A binder to this Hpt domain protein has to deal with a helical surface that is both greasy and acidic. Aliphatic side chains and a tryptophan lie among glutamates and aspartates, so covering the nonpolar patches risks taking water away from the carboxylates beside them.

The target sequence is: MDPQKLTDLYSQLGETSAEDVVCRAIEELAVRLTHCERLWRQNDVENLRKSARSLIAISEQIGMIAMASIAQDVTNAIDSDDAPAVAATLFRLIRVGESSLTAVWEQHDLTV

The starting binder, a nanobody, is: EVQLVESGGGLVQAGGSLRLSCVASGIRYDLINMAWYRQPPGNERDWVATIKLITTDYADSVKGRFTVSRDNAKNTLYLQMNSLEPEDTATYYCWDEKHKIWGQGTLVTVSS

In silico complex, binder last:
């Protein structure tokens, strides 16, 4: 995670508004990651690609650089028609997403 | 403090279904990183299922028959148990990994 992006968001919006934006982004990212796994199991590569691109934009909004990078790798693997790479990058995205989103969520919960 | 209360246990015939509930108090927003365990009569507690922010996981013995879910609005964790077998007879406990607390348990008895 890029701490400077979060710092900029809090400075621009104030603590309460920034927390709302971050929490909504985390919820959206979690929903989309769950959806990506279902699409991959259904072999729905076109919609998987669309969901991965959405993850890039949302991840960047809150400074989750690692997630954005891995989501781009998923897109690139799909565009290369490299099924093993799609699986590897997608499961890495899910693992990194689980730990990263949980850590940010718990940080906000602990400060309340 | 955070407290967990399980319910929904009872006597059911083999092949039947039950849904267990675990209601949390003192947790503000969600049930992240929760688990179900069970303790068969005279045995140690065994892990059954885990639910995290994005992913779920199940013990091999219950895969395909049990489903864990949560309803954050009700602060409730669920375990849907289908195709029950006598070997599923146990006291079922919910576990909150973040707060390191157990519920009091709910007894499930599956008769043949």
């Amino acid at each position: 995670m890029d701490p400077q992006k979060l710092t900029d968001l809090y400075s621009q919006l104030g603590e309460t508004s920034a927390e709302d934006v971050v929490c909504r982004a985390i919820e959206e990212l979690a929903v989309r990651l769950t959806h990506c796994e279902r699409l991959w199991r259904q072999n729905d590569v076109e919609n998987l690609r669309k969901s991965a691109r959405s993850l890039i934009a949302i991840s960047e909004q809150i400074g989750m650089i690692a997630m954005a990078s891995i989501a781009q790798d998923v897109t690139n693997a799909i565009d290369s028609d490299d099924a093993p790479a799609v699986a590897a990058t997608l499961f890495r995205l899910i693992r990194v997403g689980e730990s990263s989103l949980t850590a940010v969520w718990e940080q906000h919960d602990l400060t309340v | 403090e955070v407290q967990l209360v399980e319910s929904g246990g009872g006597l059911v015939q083999a092949g039947g279904s039950l849904r267990l509930s675990c209601v949390a108090s003192g947790i503000r927003y969600d049930l992240i990183n929760m688990a179900w365990y069970r303790q068969p009569p005279g045995n140690e507690r065994d892990w059954v299922a885990t639910i995290k922010l994005i992913t779920t996981d199940y013990a091999d013995s219950v895969k395909g028959r049990f489903t864990v879910s949560r309803d954050n609005a009700k602060n409730t964790l669920y375990l849907q148990m289908n195709s029950l077998e006598p070997e599923d007879t146990a006291t079922y406990y919910c576990w909150d990994e973040k707060h390191k607390i157990w519920g009091q348990g709910t007894l499930v008895t599956v008769s043949s």

All structures and binding effects here come from computation, with nothing measured. Numbering is sequential along each chain rather than by an antibody scheme, and edits always refer to the binder.

In the starting model, binder D30 and I32 of CDR1 lie against target W105. CDR2, from K52 to T55, runs past target A30, L33, E98 and L101, and binder K98 in CDR3 pairs with target D109. This design is the first running best.

## Variant 1: I54Y

Following I54Y, the binder is predicted to bind less tightly than the running best. Binder I54 sits against target A30, L33, G97 and E98, and its backbone hydrogen-bonds to E98. With tyrosine the model cannot place the binder reliably, perhaps because the ring is too large for this spot between helices.

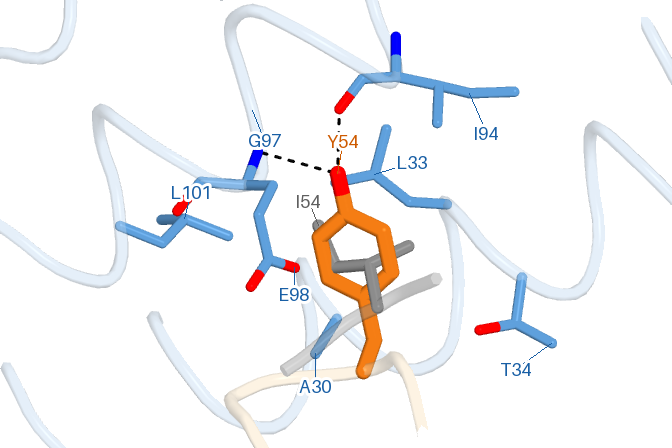
I54Y near target A30, L33, G97 and E98, with the old side chain gray, the new one orange and target residues blue. Dashes in these pictures mark polar contacts in a single prediction; the description keeps to bonds found in a majority of the models.

## Variant 2: T55K

T55K yields a binder expected to grip less firmly than the running best. Binder T55 hydrogen-bonds to target E98 through both backbone and hydroxyl. Lysine offers a complementary charge, yet no dependable pose emerges, which suggests that the short hydroxyl's geometry matters more.

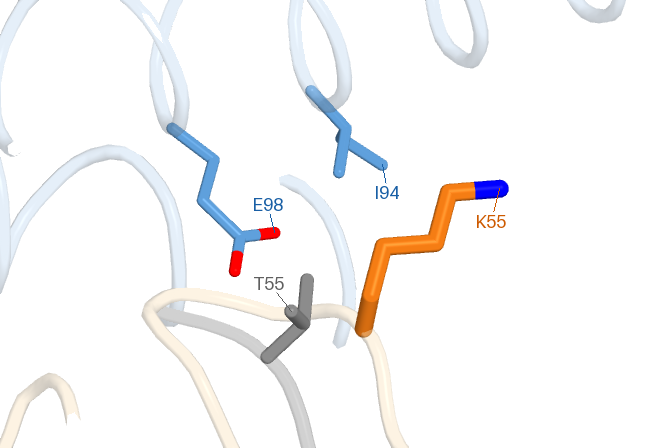
T55K beside target I94 and E98.

## Variant 3: K98R

With K98R, predicted affinity roughly matches the running best. Binder K98 forms a salt bridge with target D109; the broader guanidinium keeps it and also reaches target E106. Exposed ion pairs compete with water, which may be why this adds so little. Lysine stays.

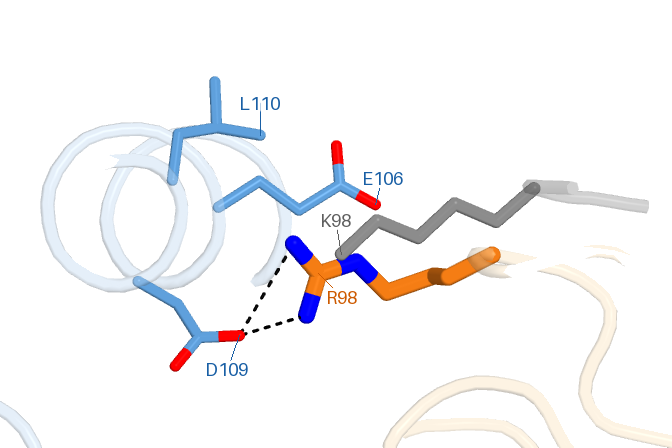
K98R with target E106, D109 and L110.

## Variant 4: L53I/I54F

The L53I/I54F mutant should bind less avidly than the running best. Binder L53 normally touches target A30 and L101, next to the patch that I54 covers, and the new pose is uncertain. An aromatic at 54 echoes variant 1, but branching closer to the backbone at 53 could also contribute.

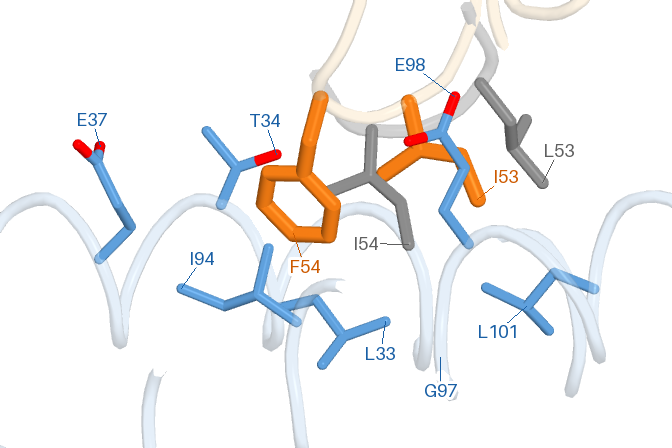
L53I/I54F near target L33, G97, E98 and L101.

## Variant 5: D30L/I54V

In the prediction, D30L/I54V appears to boost binding. Leucine gives up the aspartate's hydrogen bond to target W105 but stays against the ring and extends to target I26 and E27. Valine loses target G97 while keeping A30, L33 and the backbone bond to E98. The pose shifts, bringing binder L53 onto target I26 and T55 closer against target E98.

Removing an acid from near E27 plausibly helps, though the edits cannot be separated. Both are carried forward in the new running best.

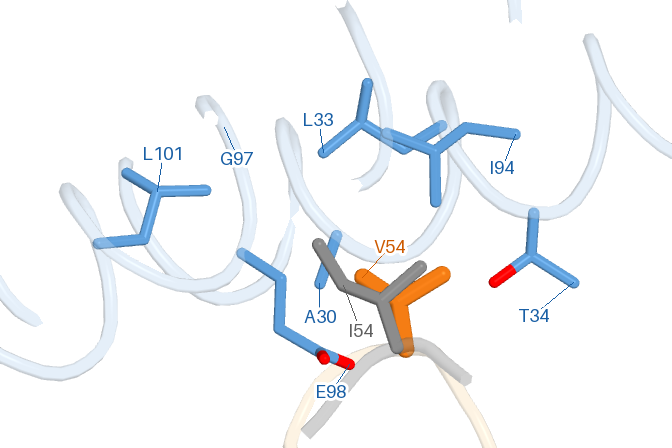
The I54V edit among target A30, L33, G97 and E98.

## Variant 6: L30S

Computationally, the binder carrying L30S compares unfavorably with the running best. Serine still touches target W105 and makes hydrogen bonds to target E27, but leucine's nonpolar contact with I26 and E27 is gone. The polar bonds apparently do not repay the lost burial.

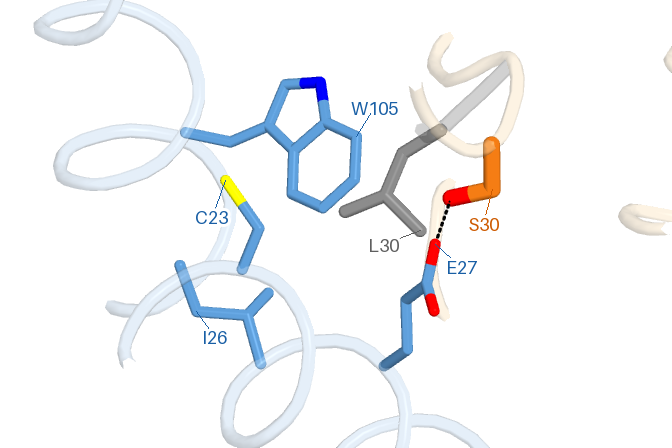
L30S with target I26, E27 and W105.

## Variant 7: K98W

Following K98W, binding is predicted to be far weaker. Binder K98 lies along target D109 and pairs with its charge, which an indole cannot do, and the model finds no convincing arrangement. Since arginine is tolerated, this position probably wants a flexible cation.

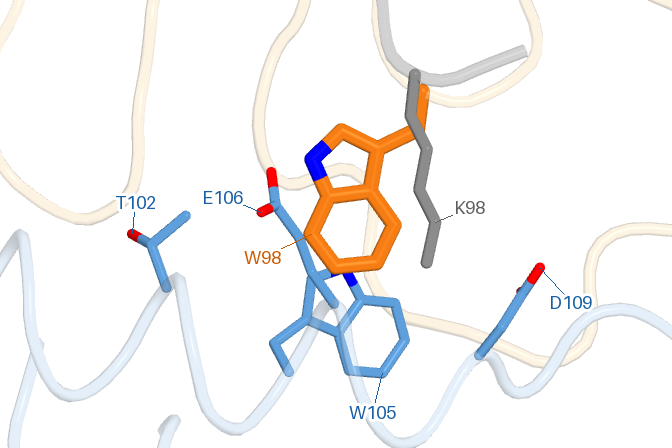
K98W laid onto the earlier design's pose, near target E106 and D109.

## Variant 8: I32V/L53V

I32V/L53V yields a binder modelled to grip less firmly than the running best. Binder V32 keeps target W105 but loses T102. V53 keeps target A30 and L101 and has a backbone bond to E98, but no longer reaches I26. Binder V54 and T55 also lose some packing, and a new hydrogen bond from framework N72 to target E27 evidently does not compensate. Either shortening could be responsible.

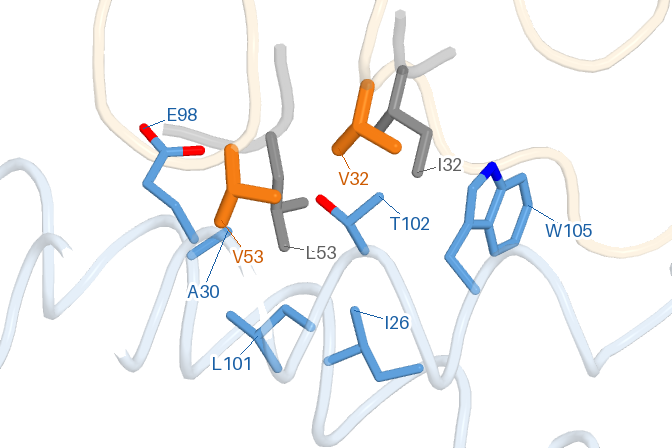
I32V/L53V near target I26, A30, L101, T102 and W105.

## Variant 9: L53K/K98R

With L53K/K98R, computed affinity falls far below the running best, and the pose is unresolved. K98R alone is neutral in the starting design, so suspicion falls on L53K. It would put a charge where leucine is enclosed by target I26, A30 and L101, none of which can neutralize it.

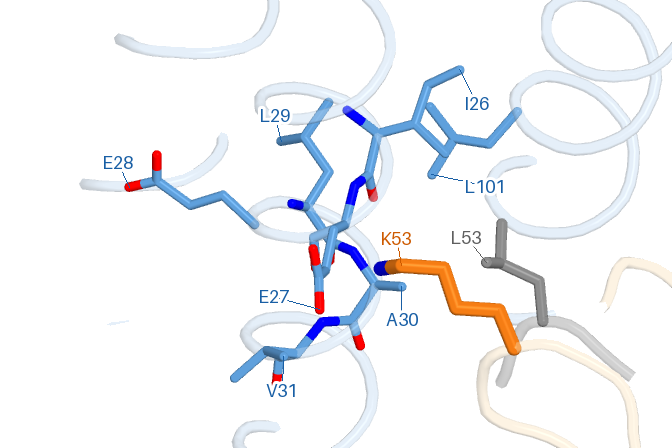
The L53K edit laid onto the earlier design's pose, near target I26, A30 and L101.

## Variant 10: Y29R/L30S

The Y29R/L30S mutant should bind about as well as the running best. Binder Y29 touches only target C23, whereas arginine adds W105 and salt bridges to E19 and D20. S30 merely grazes target E27 and W105. CDR2 loses some packing, while V54 gains a backbone bond to target T34.

Because L30S alone is predicted to weaken this same design, the arginine seems to make up the deficit. The pair is not kept.

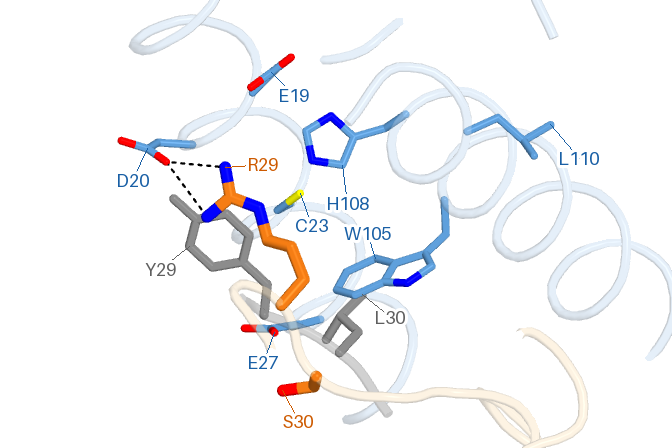
Y29R/L30S with target E19, D20, C23, E27 and W105.

## Variant 11: T55N

In the prediction, T55N appears to compromise binding severely. Binder T55 both rests against target E98 and hydrogen-bonds to it. Asparagine can donate hydrogen bonds too, but no trustworthy pose results. As with lysine, the donor probably sits at the wrong distance, and threonine's branched shape is lost.

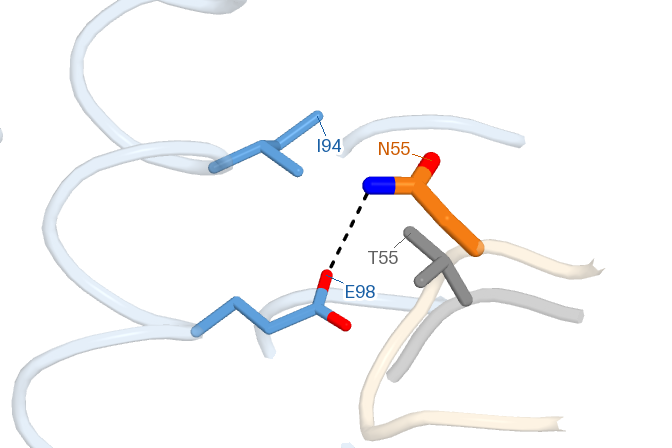
T55N beside target I94 and E98.

## Variant 12: K52Q/L53F

Computationally, the binder carrying K52Q/L53F compares very poorly with the running best and has no well-defined placement. Glutamine removes the positive charge of binder K52, which lies against target E98. Phenylalanine puts a rigid ring where leucine fits among target I26, A30 and L101. Either could unseat the loop.

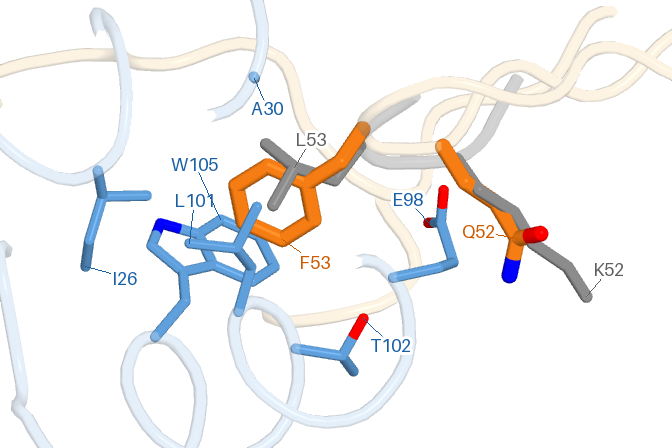
K52Q/L53F near target I26, A30, E98 and L101.

## Variant 13: L30N/H99F

Following L30N/H99F, the binder is expected to bind less tightly. Asparagine holds no lasting contact where leucine covers target I26, E27 and W105, although binder V54 gains a backbone bond to target T34. At 99, both histidine and phenylalanine only brush target D109 and T111. Loss of the leucine is the likelier cause, consistent with variant 6.

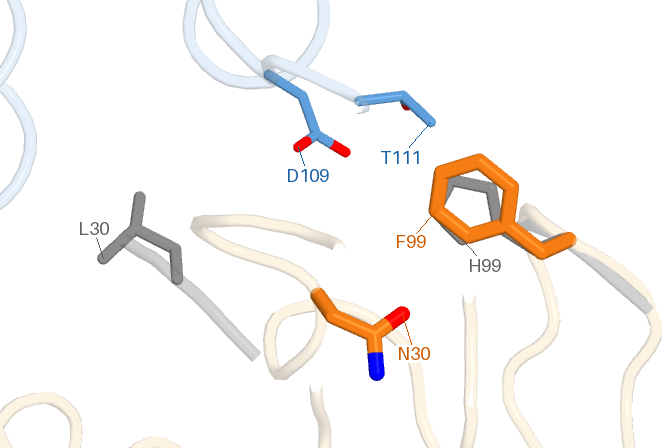
L30N/H99F with target D109 and T111, the old binder laid onto the new pose.

## Variant 14: G26T/Y29D

G26T/Y29D yields a binder predicted to grip less firmly, with a doubtful pose. Aspartate removes the ring that touches target C23 and brings negative charge toward target E19 and D20, where repulsion is likely. Binder G26 makes no persistent contact, but replacing a glycine could also alter the loop's shape.

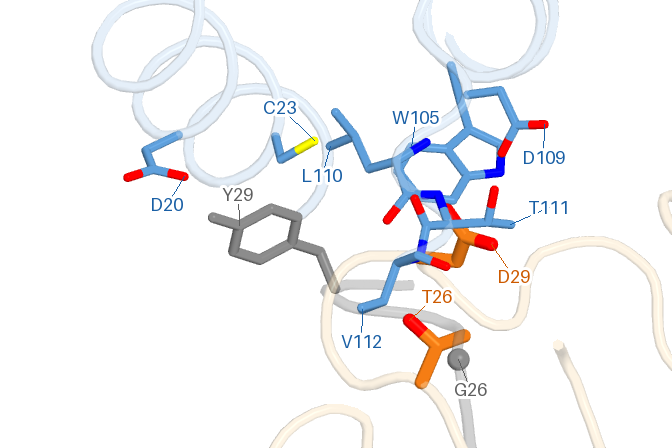
G26T/Y29D laid onto the earlier design's pose, near target D20, C23 and W105.

## Variant 15: I32A

With I32A, predicted affinity rises above the running best. Alanine keeps target W105 and gives up T102. Elsewhere, binder R28 gains a salt bridge to target E19 and N72 a hydrogen bond to target E27, while L30 leaves target E27 and L53 leaves target A30.

The local contacts alone do not explain the gain; a smaller side chain may let CDR1 settle differently around the tryptophan. That would point to L53V as the liability in variant 8, though it is never tried alone. I32A joins the running best.

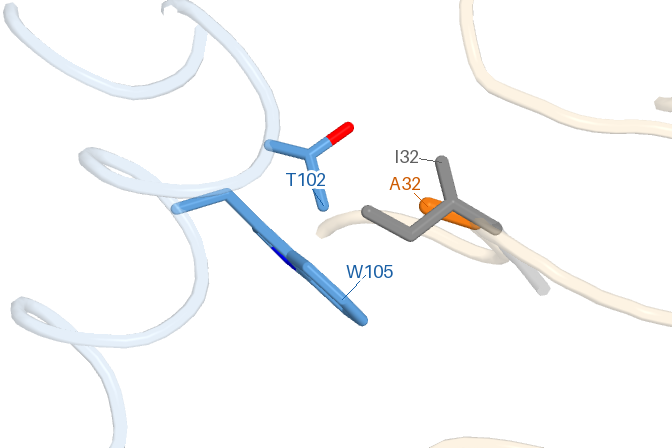
I32A with target T102 and W105.

## Variant 16: N33S/L53F

The N33S/L53F mutant should bind far less avidly than the running best, and the model cannot settle on a pose. Binder N33 only skims target T102 and E106, whereas L53 now lies against target L101 and T102 with a backbone bond to E98. Phenylalanine at 53, shared with variant 12, is the stronger suspect, although N33 might support the fold.

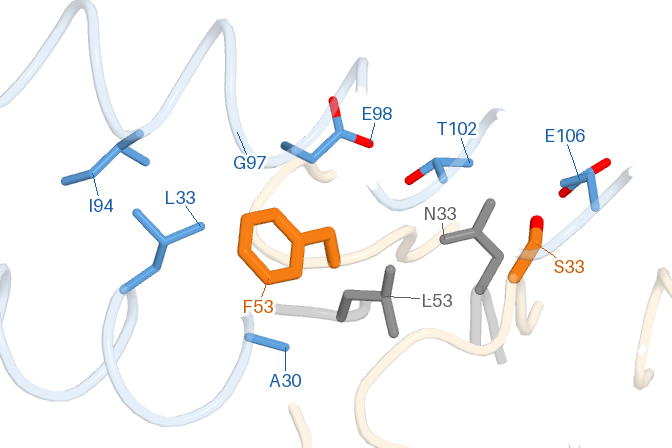
N33S/L53F near target A30, E98, T102 and E106.

## Variant 17: Y29R

In the prediction, Y29R appears to boost binding greatly. In the current pose, binder Y29 touches target E19 and C23 and hydrogen-bonds to D20. Arginine makes a salt bridge to D20 instead, keeps C23 and adds target W105 and L110, although binder K98 slips off target E106.

A long cation seems well suited here, with its stem on nonpolar surface and its tip at an acid. This agrees with variant 10, and Y29R is carried forward.

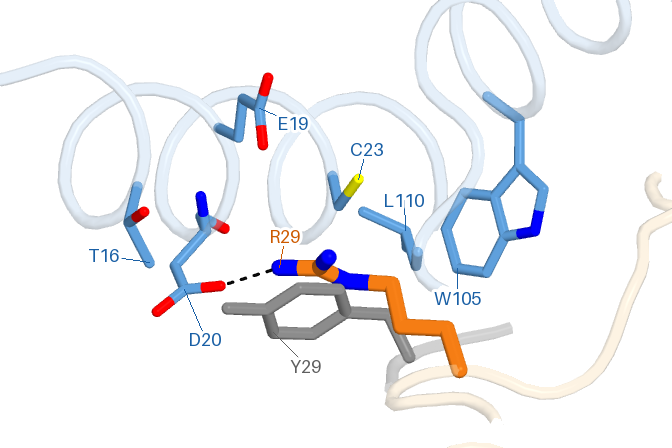
Y29R among target E19, D20, C23, W105 and L110.

## Variant 18: R29K/L31P

Computationally, the binder carrying R29K/L31P compares favorably with the running best. Lysine switches the salt bridge from target D20 to E19, keeps C23 and W105, loses L110 and hydrogen-bonds to the W105 backbone. Binder K98 returns to target E106 and forms a salt bridge there.

Proline, like the leucine before it, hardly meets target W105 and E106, so any benefit from it might come from stiffening CDR1. Neither edit is isolated, and both are kept.

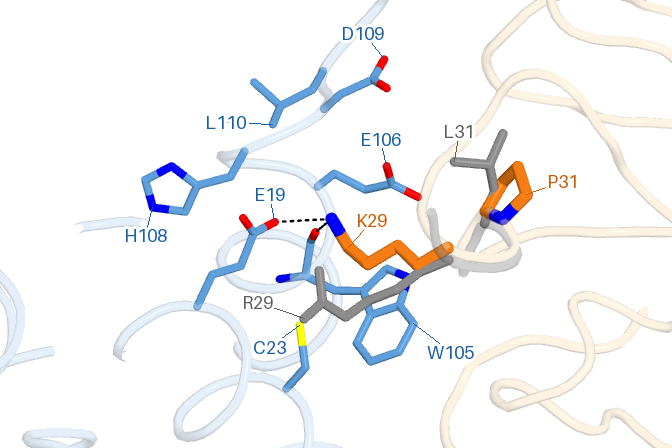
R29K/L31P near target E19, C23, W105 and E106.

## What the target wants

Variant 18 is the best design overall. It carries Y29K/D30L/L31P/I32A/I54V relative to the start and is predicted to bind far better, with a confidently modelled interface.

Its sequence is: EVQLVESGGGLVQAGGSLRLSCVASGIRKLPANMAWYRQPPGNERDWVATIKLVTTDYADSVKGRFTVSRDNAKNTLYLQMNSLEPEDTATYYCWDEKHKIWGQGTLVTVSS

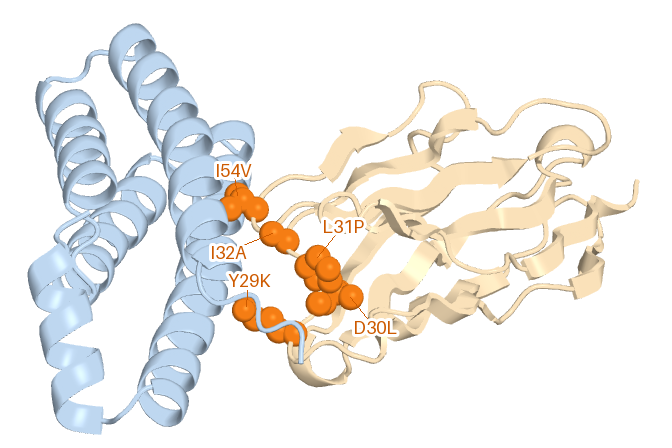
The final complex, with the target pale blue, the binder pale orange and side chains that differ from the start as orange spheres.

The predictions favor long cations at the acidic edge of the site. Binder 29 takes arginine or lysine, reaching target E19 or D20 across C23 and W105, with binder R28 also pairing with E19. Binder 98 likewise suits lysine or arginine facing target E106 and D109.

Around target W105, they favor alanine over isoleucine at binder 32 and leucine over serine at 30. That leucine preference comes from an earlier pose, since in the final model L30 contributes only a backbone bond to W105.

In CDR2, they favor keeping K52, L53 and T55, with a compact aliphatic such as valine at 54. This stretch covers target A30, L33 and L101 and holds target E98 through its backbone and the threonine hydroxyl.

The predictions argue against replacing T55 with a longer polar residue or putting tryptophan at 98. They also discourage aromatics at 53 or 54, a charge at 53 and an acid at 29, although most of that evidence comes from paired edits.